# An antibody Fv against an IrrE N-terminal-like domain-containing protein

The target was an IrrE N-terminal-like domain-containing protein from Lactobacillaceae.

Target sequence: MKLPKQVKVSGIIYSIVEKKHPEDEGHTVWGFTDYEISKIYIRKGLSEQKKRQTLMHELVHAMLHEAGEDERCNDESIVNPLGNMLDQVLQDNPELINR

Starting Fv, numbered sequentially along each chain: VH: QVQLQQSGPELVKPGASVKISCKASGYTFTKYPINWVKQRPGQGLEWIGRILPYSGLTNYSEKFKGKATLTADKSSSTAYMHLSSLTSVDSAVYFCARNLLPIWFTFDFDYWGQGTSVTVSS VL: DILLTQSPAILSVSPGERVSLSCRASQSIAELLHWYQQRTNGSPRPLIKYADELVSGIPSRFSGSGSGTDFTLNINSVESEDIADYFCQQIDDEPTTFGAGTKLELK

Predicted structure:
């Protein structure tokens, strides 16, 4: 799957930007969601599979934030399993999003 | 100074169990996954599984399901691996390693423990 | 599981020689390959991340290259302290897997 250039979350448009070394709190990361400027960064050089997994992970951050879950949107113990499972469910059930 | 200090060598009988500890210092223990890796003499490294210490969430390689159980104690900043029903193929050096990234499906092991030798002998 | 094949298994060198260590993946892993050094009785030490990114504190004589299935670790001028085992690791698919290693030894 090629990354989309943007995604709409609860009416907010997030730009999806590929960067070689996206940073979060001083560390180079695979993905990073900046709620303040509505951007999702994805590391260049990941395989298509890993870009998809990373984007889904970052989308869960954005979804929780836009849903008003200010504490939970940064809780990786919630975001990790939810993002991974959501990615698998959508891959296994393409009819859920193909209309 | 990030450090992962593992418990000492274990000599055990077949059928026994062992619990290896990995004490973290120099960083926020609960923020990063701890991974466990097996190294048999003359063989390569094998990933066993990982734990997120904050929640206790675990994930295991299929090969090690039923063999290894990962836990963490947030108050002591210590991760544990319990190995059950030991046989000679379980004799190895076991490492804990910190994943630099909190993202579950990444494997960027920036700091490693010194290793714990487990010897299973009859 | 993704198989990583390292060659040669053992490489004998003299100080000052340039060496190249090979790691081949059974399927494309993009740039998602790490290299480690392990000295006798030591822990793995990260050397190169993402095929070509030198880890902070690692001497510049180490370099890496490759993408897809074929990867190379280079040591421009071998020093006696470089005598160790060298492993590659793929991080594209779960479980993460490692090569069997190349033992670098002195002639």
């Amino acid at each position: 799957m090629k990354l989309p250039k943007q995604v709409k979350v609860s009416g907010i448009i997030y730009s999806i930007v590929e960067k070689k070394h996206p940073e979060d709190e001083g560390h180079t990361v695979w993905g990073f969601t900046d709620y303040e400027i509505s951007k999702i960064y994805i590391r260049k050089g990941l395989s298509e599979q890993k870009k998809r997994q990373t984007l889904m992970h970052e989308l869960v951050h954005a979804m929780l934030h836009e849903a008003g879950e200010d504490e939970r949107c940064n809780d990786e113990s919630i975001v990790n399993p939810l993002g991974n499972m959501l990615d698998q469910v959508l891959q296994d059930n393409p009819e859920l999003i193909n209309r | 100074q990030v450090q992962l200090q593992q418990s000492g060598p274990e000599l055990v009988k077949p059928g026994a169990s062992v619990k290896i500890s990995c004490k973290a210092s120099g960083y926020t223990f609960t923020k990063y996954p701890i991974n466990w890796v097996k190294q048999r003499p003359g063989q390569g490294l094998e990933w066993i599984g990982r734990i997120l210490p904050y929640s206790g969430l675990t994930n295991y390689s299929e090969k090690f399901k039923g063999k290894a159980t990962l836990t963490a104690d947030k108050s002591s900043s210590t991760a544990y691996m319990h190995l059950s029903s030991l046989t000679s193929v379980d004799s190895a050096v076991y490492f804990c390693a910190r994943n630099l990234l909190p993202i579950w499906f990444t494997f960027d092991f920036d700091y490693w423990g010194q290793g714990t030798s487990v010897t299973v002998s009859s | 599981d993704i198989l990583l094949t390292q060659s040669p298994a053992i490489l004998s060198v003299s100080p000052g020689e340039r060496v190249s260590l090979s790691c081949r993946a059974s399927q494309s892993i993009a740039e998602l390959l790490h290299w480690y050094q392990q000295r006798t009785n030591g822990s793995p030490r990260p050397l190169i991340k993402y095929a070509d990114e030198l880890v902070s504190g690692i001497p510049s004589r180490f370099s890496g290259s490759g993408s897809g299935t074929d990867f190379t670790l280079n040591i421009n001028s071998v020093e006696s302290e470089d005598i160790a085992d060298y492993f590659c690791q793929q991080i594209d698919d779960e479980p993460t897997t490692f090569g069997a290693g190349t033992k670098l030894e002195l002639k």

Every structure and outcome here reflects how a prediction model saw the interface, and none was measured in a laboratory.

## CDR-H3 and the light chain around W30

Design 1 made the CDR-H3 changes H:L100Y and H:L101E and was predicted to be tolerated, scoring about level with the start. (H: and L: mark the antibody's chains; target residues have no prefix.) The tyrosine only grazed H27 and T28, and the glutamate lay against V29 and W30 as leucine had. The start remained the reference, the best design so far.

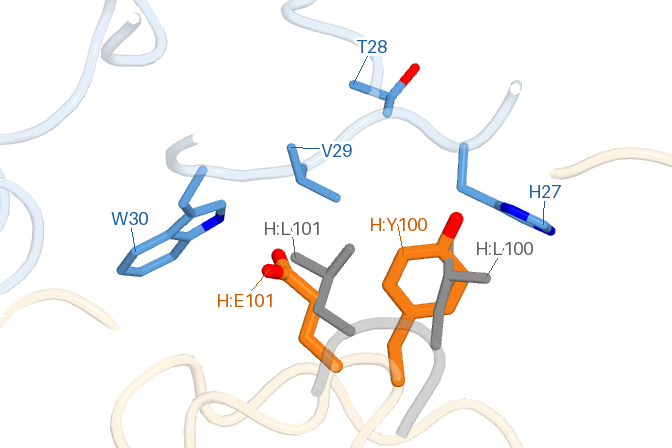
H:L100Y and H:L101E near H27, T28, V29 and W30, with old side chains gray, new ones orange and target residues blue. These views use one predicted model apiece and draw its polar contacts as dashes; the discussion ignores those that don't recur across predictions.

Design 2 combined H:P102K in CDR-H3 with L:T50 in place of tyrosine (L:Y50T) in CDR-L2, and was predicted to improve binding greatly. Proline had rested on E76; lysine formed salt bridges with both D24 and E76, a natural match for this acidic patch. The smaller threonine kept the hydrogen bond to W30 and added a backbone hydrogen bond to R43. Either change may have helped, and both entered the reference.

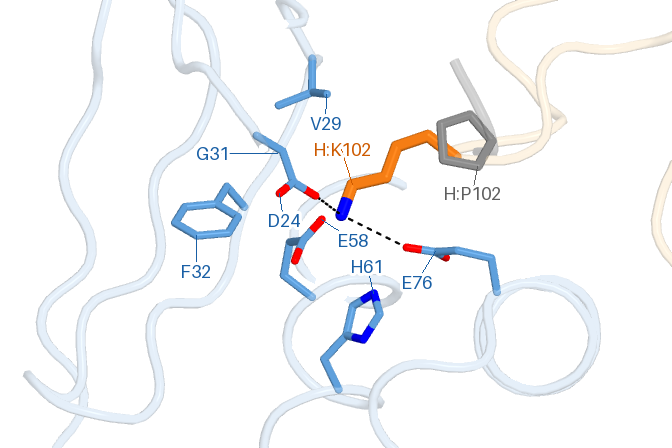
H:P102K with D24, V29 and E76.

Design 3, with H:I103K in CDR-H3 and L:L32N in CDR-L1, scored far below the reference. Isoleucine had packed against H57, and leucine against W30, L46, S47 and K50. Polar replacements may have spoiled that packing, but the model found no reliable binding arrangement to inspect.

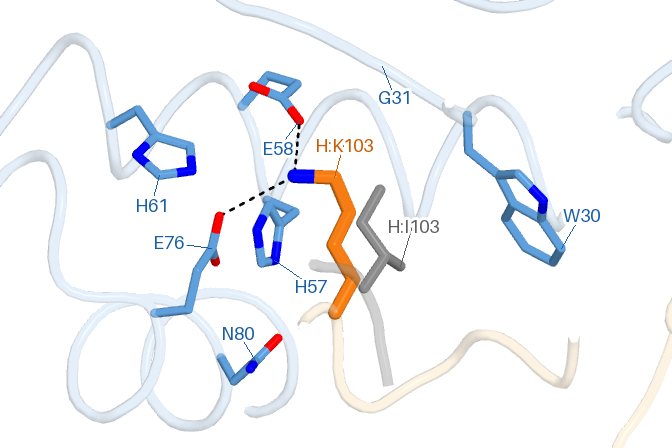
H:I103K with W30, H57 and E58.

Design 4 paired the reversion L:T50Y with L:D92N in CDR-L3 and was predicted to impair binding. Tyrosine again gave up the backbone hydrogen bond to R43, while asparagine held S47 but lost aspartate's bonds to Q49.

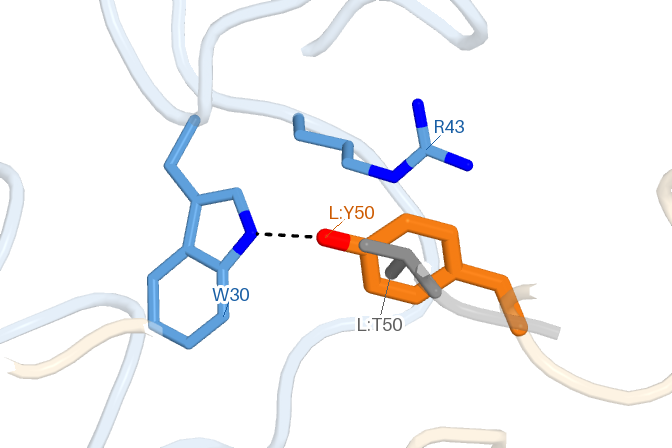
L:T50Y beside W30 and R43.

Design 5 introduced H:L101Y and L:L32V, which together were predicted to be advantageous. By now H:L101 lay against E76, with a backbone hydrogen bond to N80. Tyrosine kept both contacts and added hydrogen bonds to D75 and the E76 backbone, plausibly because it offers a ring and a hydroxyl together. Valine preserved leucine's packing except against S47. This became the reference.

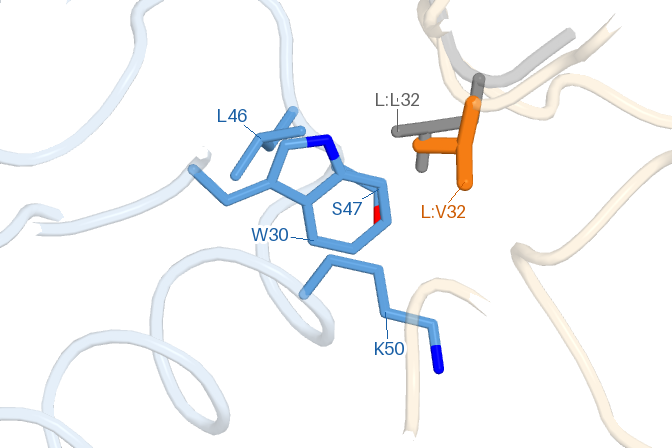
L:L32V among W30, L46, S47 and K50.

With H:Y101N and L:T50I, design 6 scored below the reference. The short asparagine lost the hold on D75, E76 and N80 and merely brushed T28, V29 and W30. Isoleucine still packed on W30 and R43, but made neither of threonine's hydrogen bonds.

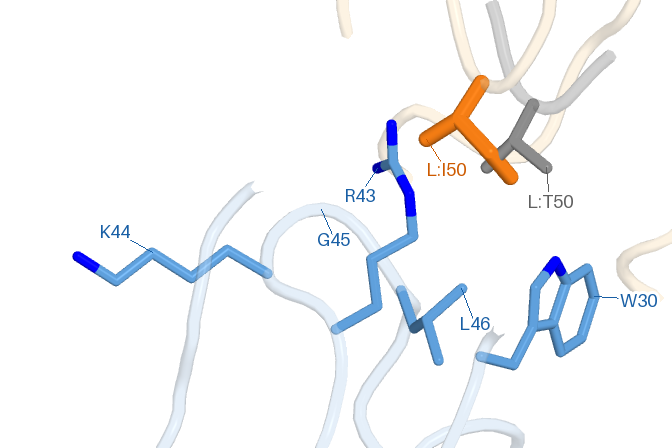
L:T50I near W30 and R43.

Design 7 carried H:I103N and H:T106V, both in CDR-H3, and was predicted to be very damaging. Asparagine traded packing on W30 and H57 for a hydrogen bond to H57, and neighbouring H:K102 lost its backbone bond to that histidine. Valine touched W30 as threonine had, so the trouble may have lain at H:103, though the changes were not separated.

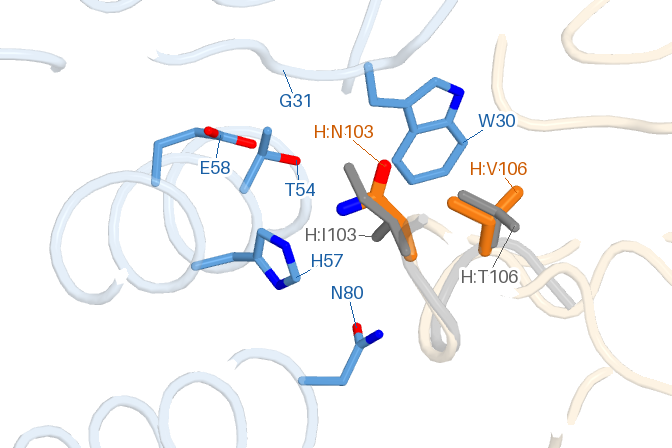
H:I103N and H:T106V with W30, T54 and H57.

In design 8, H:Y101L and H:F105L were predicted to impair binding. Reverting H:101 removed the hydrogen bonds to D75 and the E76 backbone. Further along CDR-H3, phenylalanine had spanned W30, Q53 and T54, whereas the smaller leucine touched N84 instead.

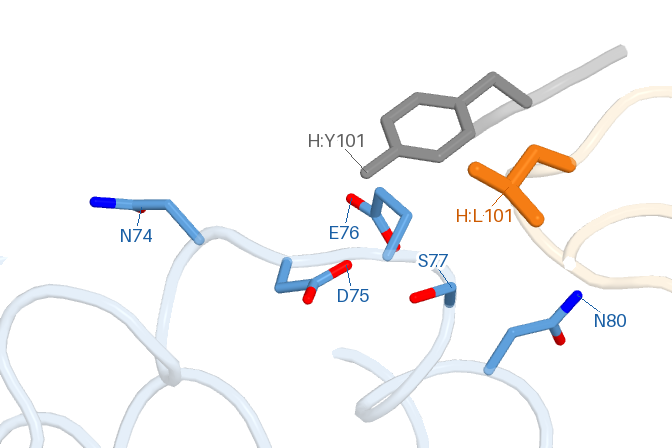
H:Y101L near D75, E76 and N80.

## The charged patch at K20 and R43, and the W30 surface

Design 9, combining H:Y101M with L:D52G in CDR-L2, scored below the reference. Methionine packed on E76 but could not replace tyrosine's side-chain hydrogen bonding. Glycine gave up aspartate's hydrogen bond to H21 and salt bridge with R43, so both chains lost polar contacts.

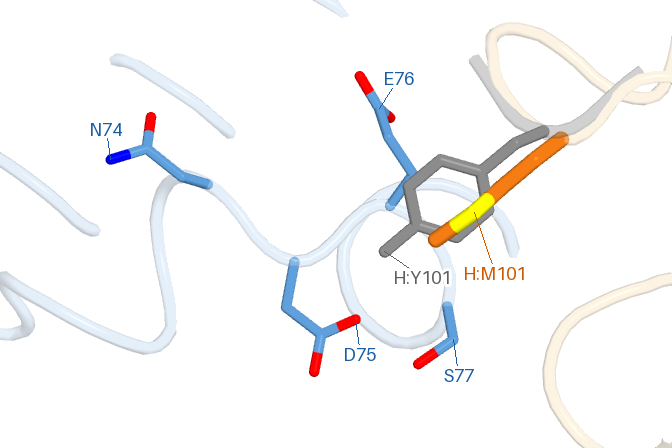
H:Y101M beside D75 and E76.

Design 10 brought together H:T106I and the CDR-L1 change L:E31W and was predicted to impair binding severely. Threonine had rested on W30, and glutamate had bridged K20 and R43 while lying against G45. A bulky, neutral tryptophan cannot form those salt bridges, a possible explanation, although the model could not place this variant with confidence.

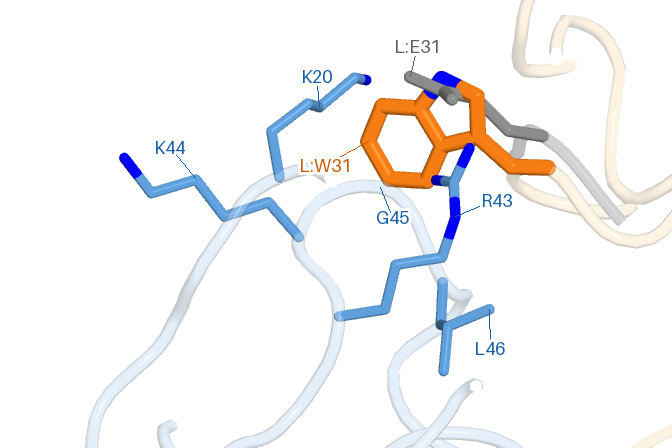
L:E31W laid onto the earlier design's pose, near K20, R43 and G45.

Design 11 changed CDR-L2 twice, with L:T50D and L:D52E, and scored far below the reference. Aspartate kept threonine's contacts with W30 and R43, and the longer glutamate still paired with R43 but lost H21. These small differences did not explain so large a drop; crowding another charge into an acidic loop may have contributed.

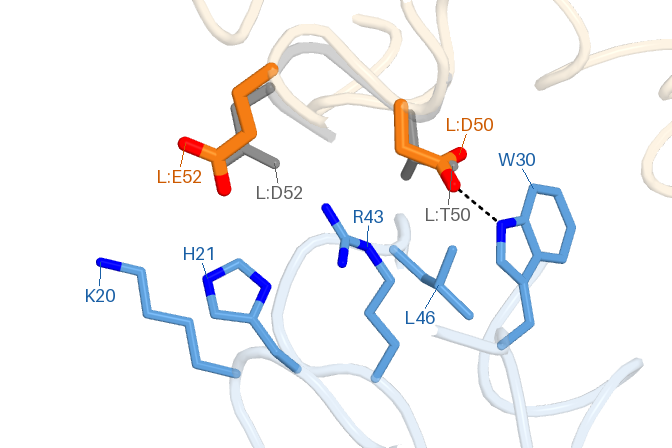
L:T50D and L:D52E with H21, W30 and R43.

Design 12 joined H:F105L to L:A30E in CDR-L1 and was predicted to be highly damaging. No dependable arrangement of the complex emerged. Phenylalanine's ring had covered W30, Q53 and T54, and alanine had sat against S47, where a long, charged side chain may not have fitted.

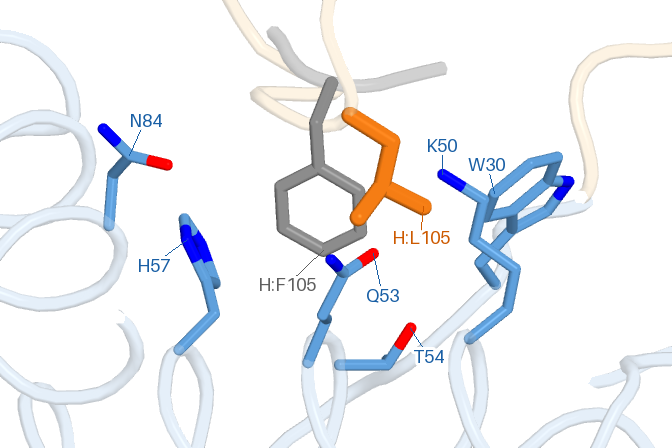
H:F105L among W30, Q53, T54 and N84.

## The W30–G31 backbone and the polar rim

Design 13, with H:I103E and L:D92E, was predicted to improve binding. Isoleucine had only packed on W30 and H57. Glutamate lay along V29 and W30 and hydrogen-bonded to the backbone of W30 and G31, which may have outweighed repulsion from nearby E58. At L:92, the longer side chain kept S47 and also engaged Q49, as did neighbouring L:D93. Both changes were carried into the new reference.

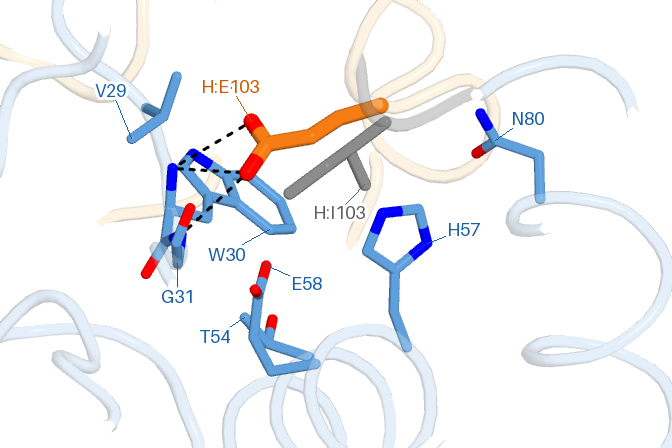
H:I103E with V29, W30, G31 and E58.

Design 14 used H:Y101H and H:T106P and scored far below that reference. Histidine packed on E76 and S77 without tyrosine's bonds to D75 and the E76 backbone. Proline left W30 and may have distorted the loop, since H:K102 also lost its backbone bond to N80.

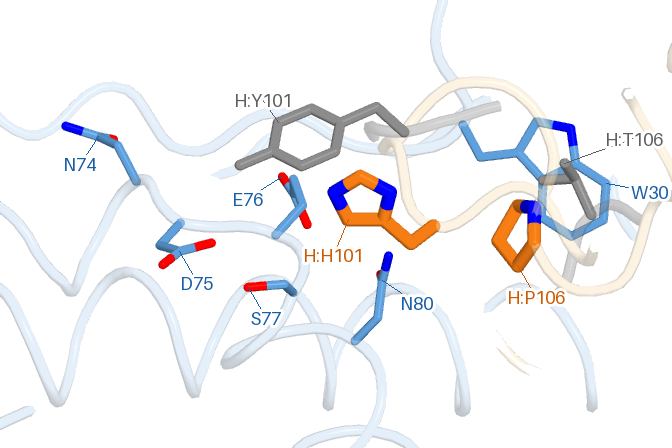
H:Y101H and H:T106P near W30, D75, E76 and S77.

In design 15, H:Y101F and H:E103W were predicted to impair binding greatly. Phenylalanine, which is tyrosine without the hydroxyl, kept the packing on E76 but lost the bonds to D75 and the E76 backbone. Tryptophan touched V29, G31 and H57 without glutamate's bonds to the target backbone. Aromatic bulk apparently did not make up for the missing polar contacts.

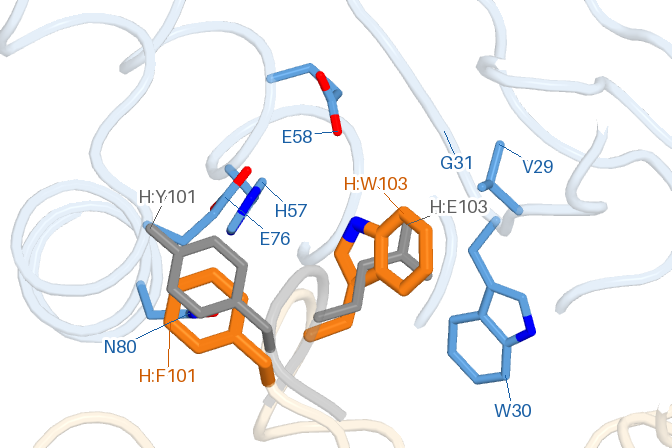
H:Y101F and H:E103W with W30, G31, H57 and E76.

Design 16, carrying L:D52Q and L:E92I, scored far below the reference. Neutral glutamine hardly reached H21 or R43, both of which aspartate had held. Isoleucine leaned on S47 but lost the hydrogen bonds to it and to Q49.

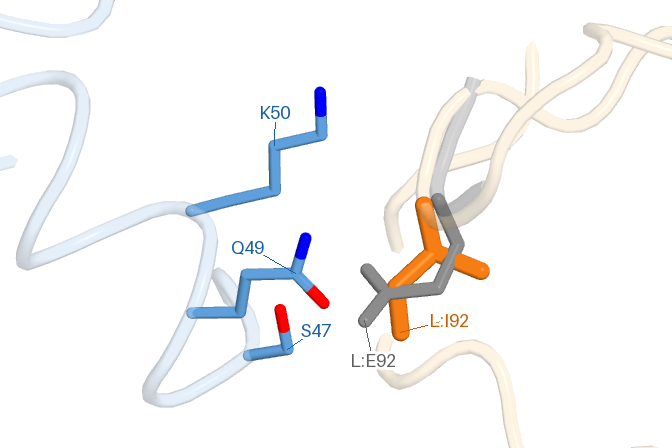
L:E92I beside S47, Q49 and K50.

Design 17 combined L:E53L in CDR-L2 with L:D93E in CDR-L3 and was predicted to be damaging. Leucine only packed on T28, where glutamate had hydrogen-bonded to T28, touched H21 and paired with R43. Framework residue L:K49 also let go of T28. At L:93, lengthening the acid cost the hydrogen bond to Q49.

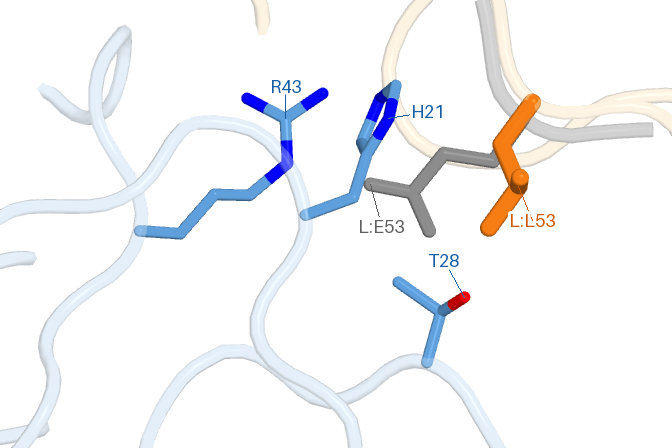
L:E53L near H21, T28 and R43.

Design 18 made the changes H:E103V and L:E53Q and was predicted to impair binding severely. Valine lost the backbone of W30 and G31 and scarcely met H57 and N80. Glutamine kept the hydrogen bond to T28 but, being uncharged, lost the R43 salt bridge.

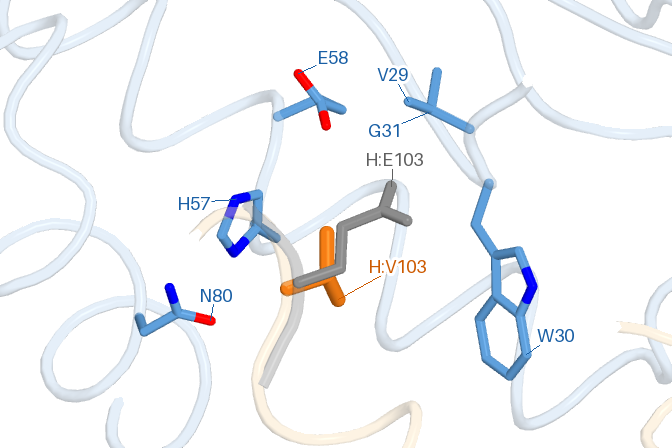
H:E103V with W30, G31, H57 and N80.

## What the target wants from a binder

Design 13 was the best overall, scoring far above the start with a confidently predicted interface. It carried H:L101Y, H:P102K, H:I103E, L:L32V, L:Y50T and L:D92E.

Its sequence: VH: QVQLQQSGPELVKPGASVKISCKASGYTFTKYPINWVKQRPGQGLEWIGRILPYSGLTNYSEKFKGKATLTADKSSSTAYMHLSSLTSVDSAVYFCARNLYKEWFTFDFDYWGQGTSVTVSS VL: DILLTQSPAILSVSPGERVSLSCRASQSIAEVLHWYQQRTNGSPRPLIKTADELVSGIPSRFSGSGSGTDFTLNINSVESEDIADYFCQQIEDEPTTFGAGTKLELK

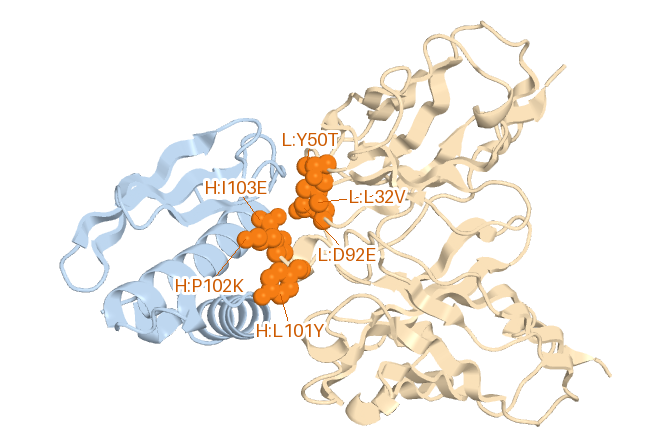
The final complex, with the target pale blue, the binder pale orange and side chains that differ from the start as orange spheres.

Because changes came in pairs, preferences at single positions remain inferences. In CDR-H3, the predictions favored tyrosine at H:101 to bond with D75 and E76, lysine at H:102 facing D24, and glutamate at H:103 for the backbone of W30 and G31. H:W104, never varied, lay on S77, N80 and P81. Aromatic H:F105 and small H:T106 packed on W30, which the light chain met with compact, uncharged L:V32 and hydrogen-bonding L:T50.

Elsewhere on the light chain, the predictions favored the acids L:E31, L:D52 and L:E53 around R43, with L:E31 also reaching K20. Length seemed to matter too, with aspartate preferred at L:52 and L:93, and glutamate at L:92 beside S47 and Q49.

The predictions argued against neutralizing the acids around R43 or adding another at L:50, replacing H:Y101, shrinking H:F105, and putting a larger nonpolar residue or proline at H:106. They favored snug packing around W30, surrounded by polar side chains with the charge and reach to meet specific partners.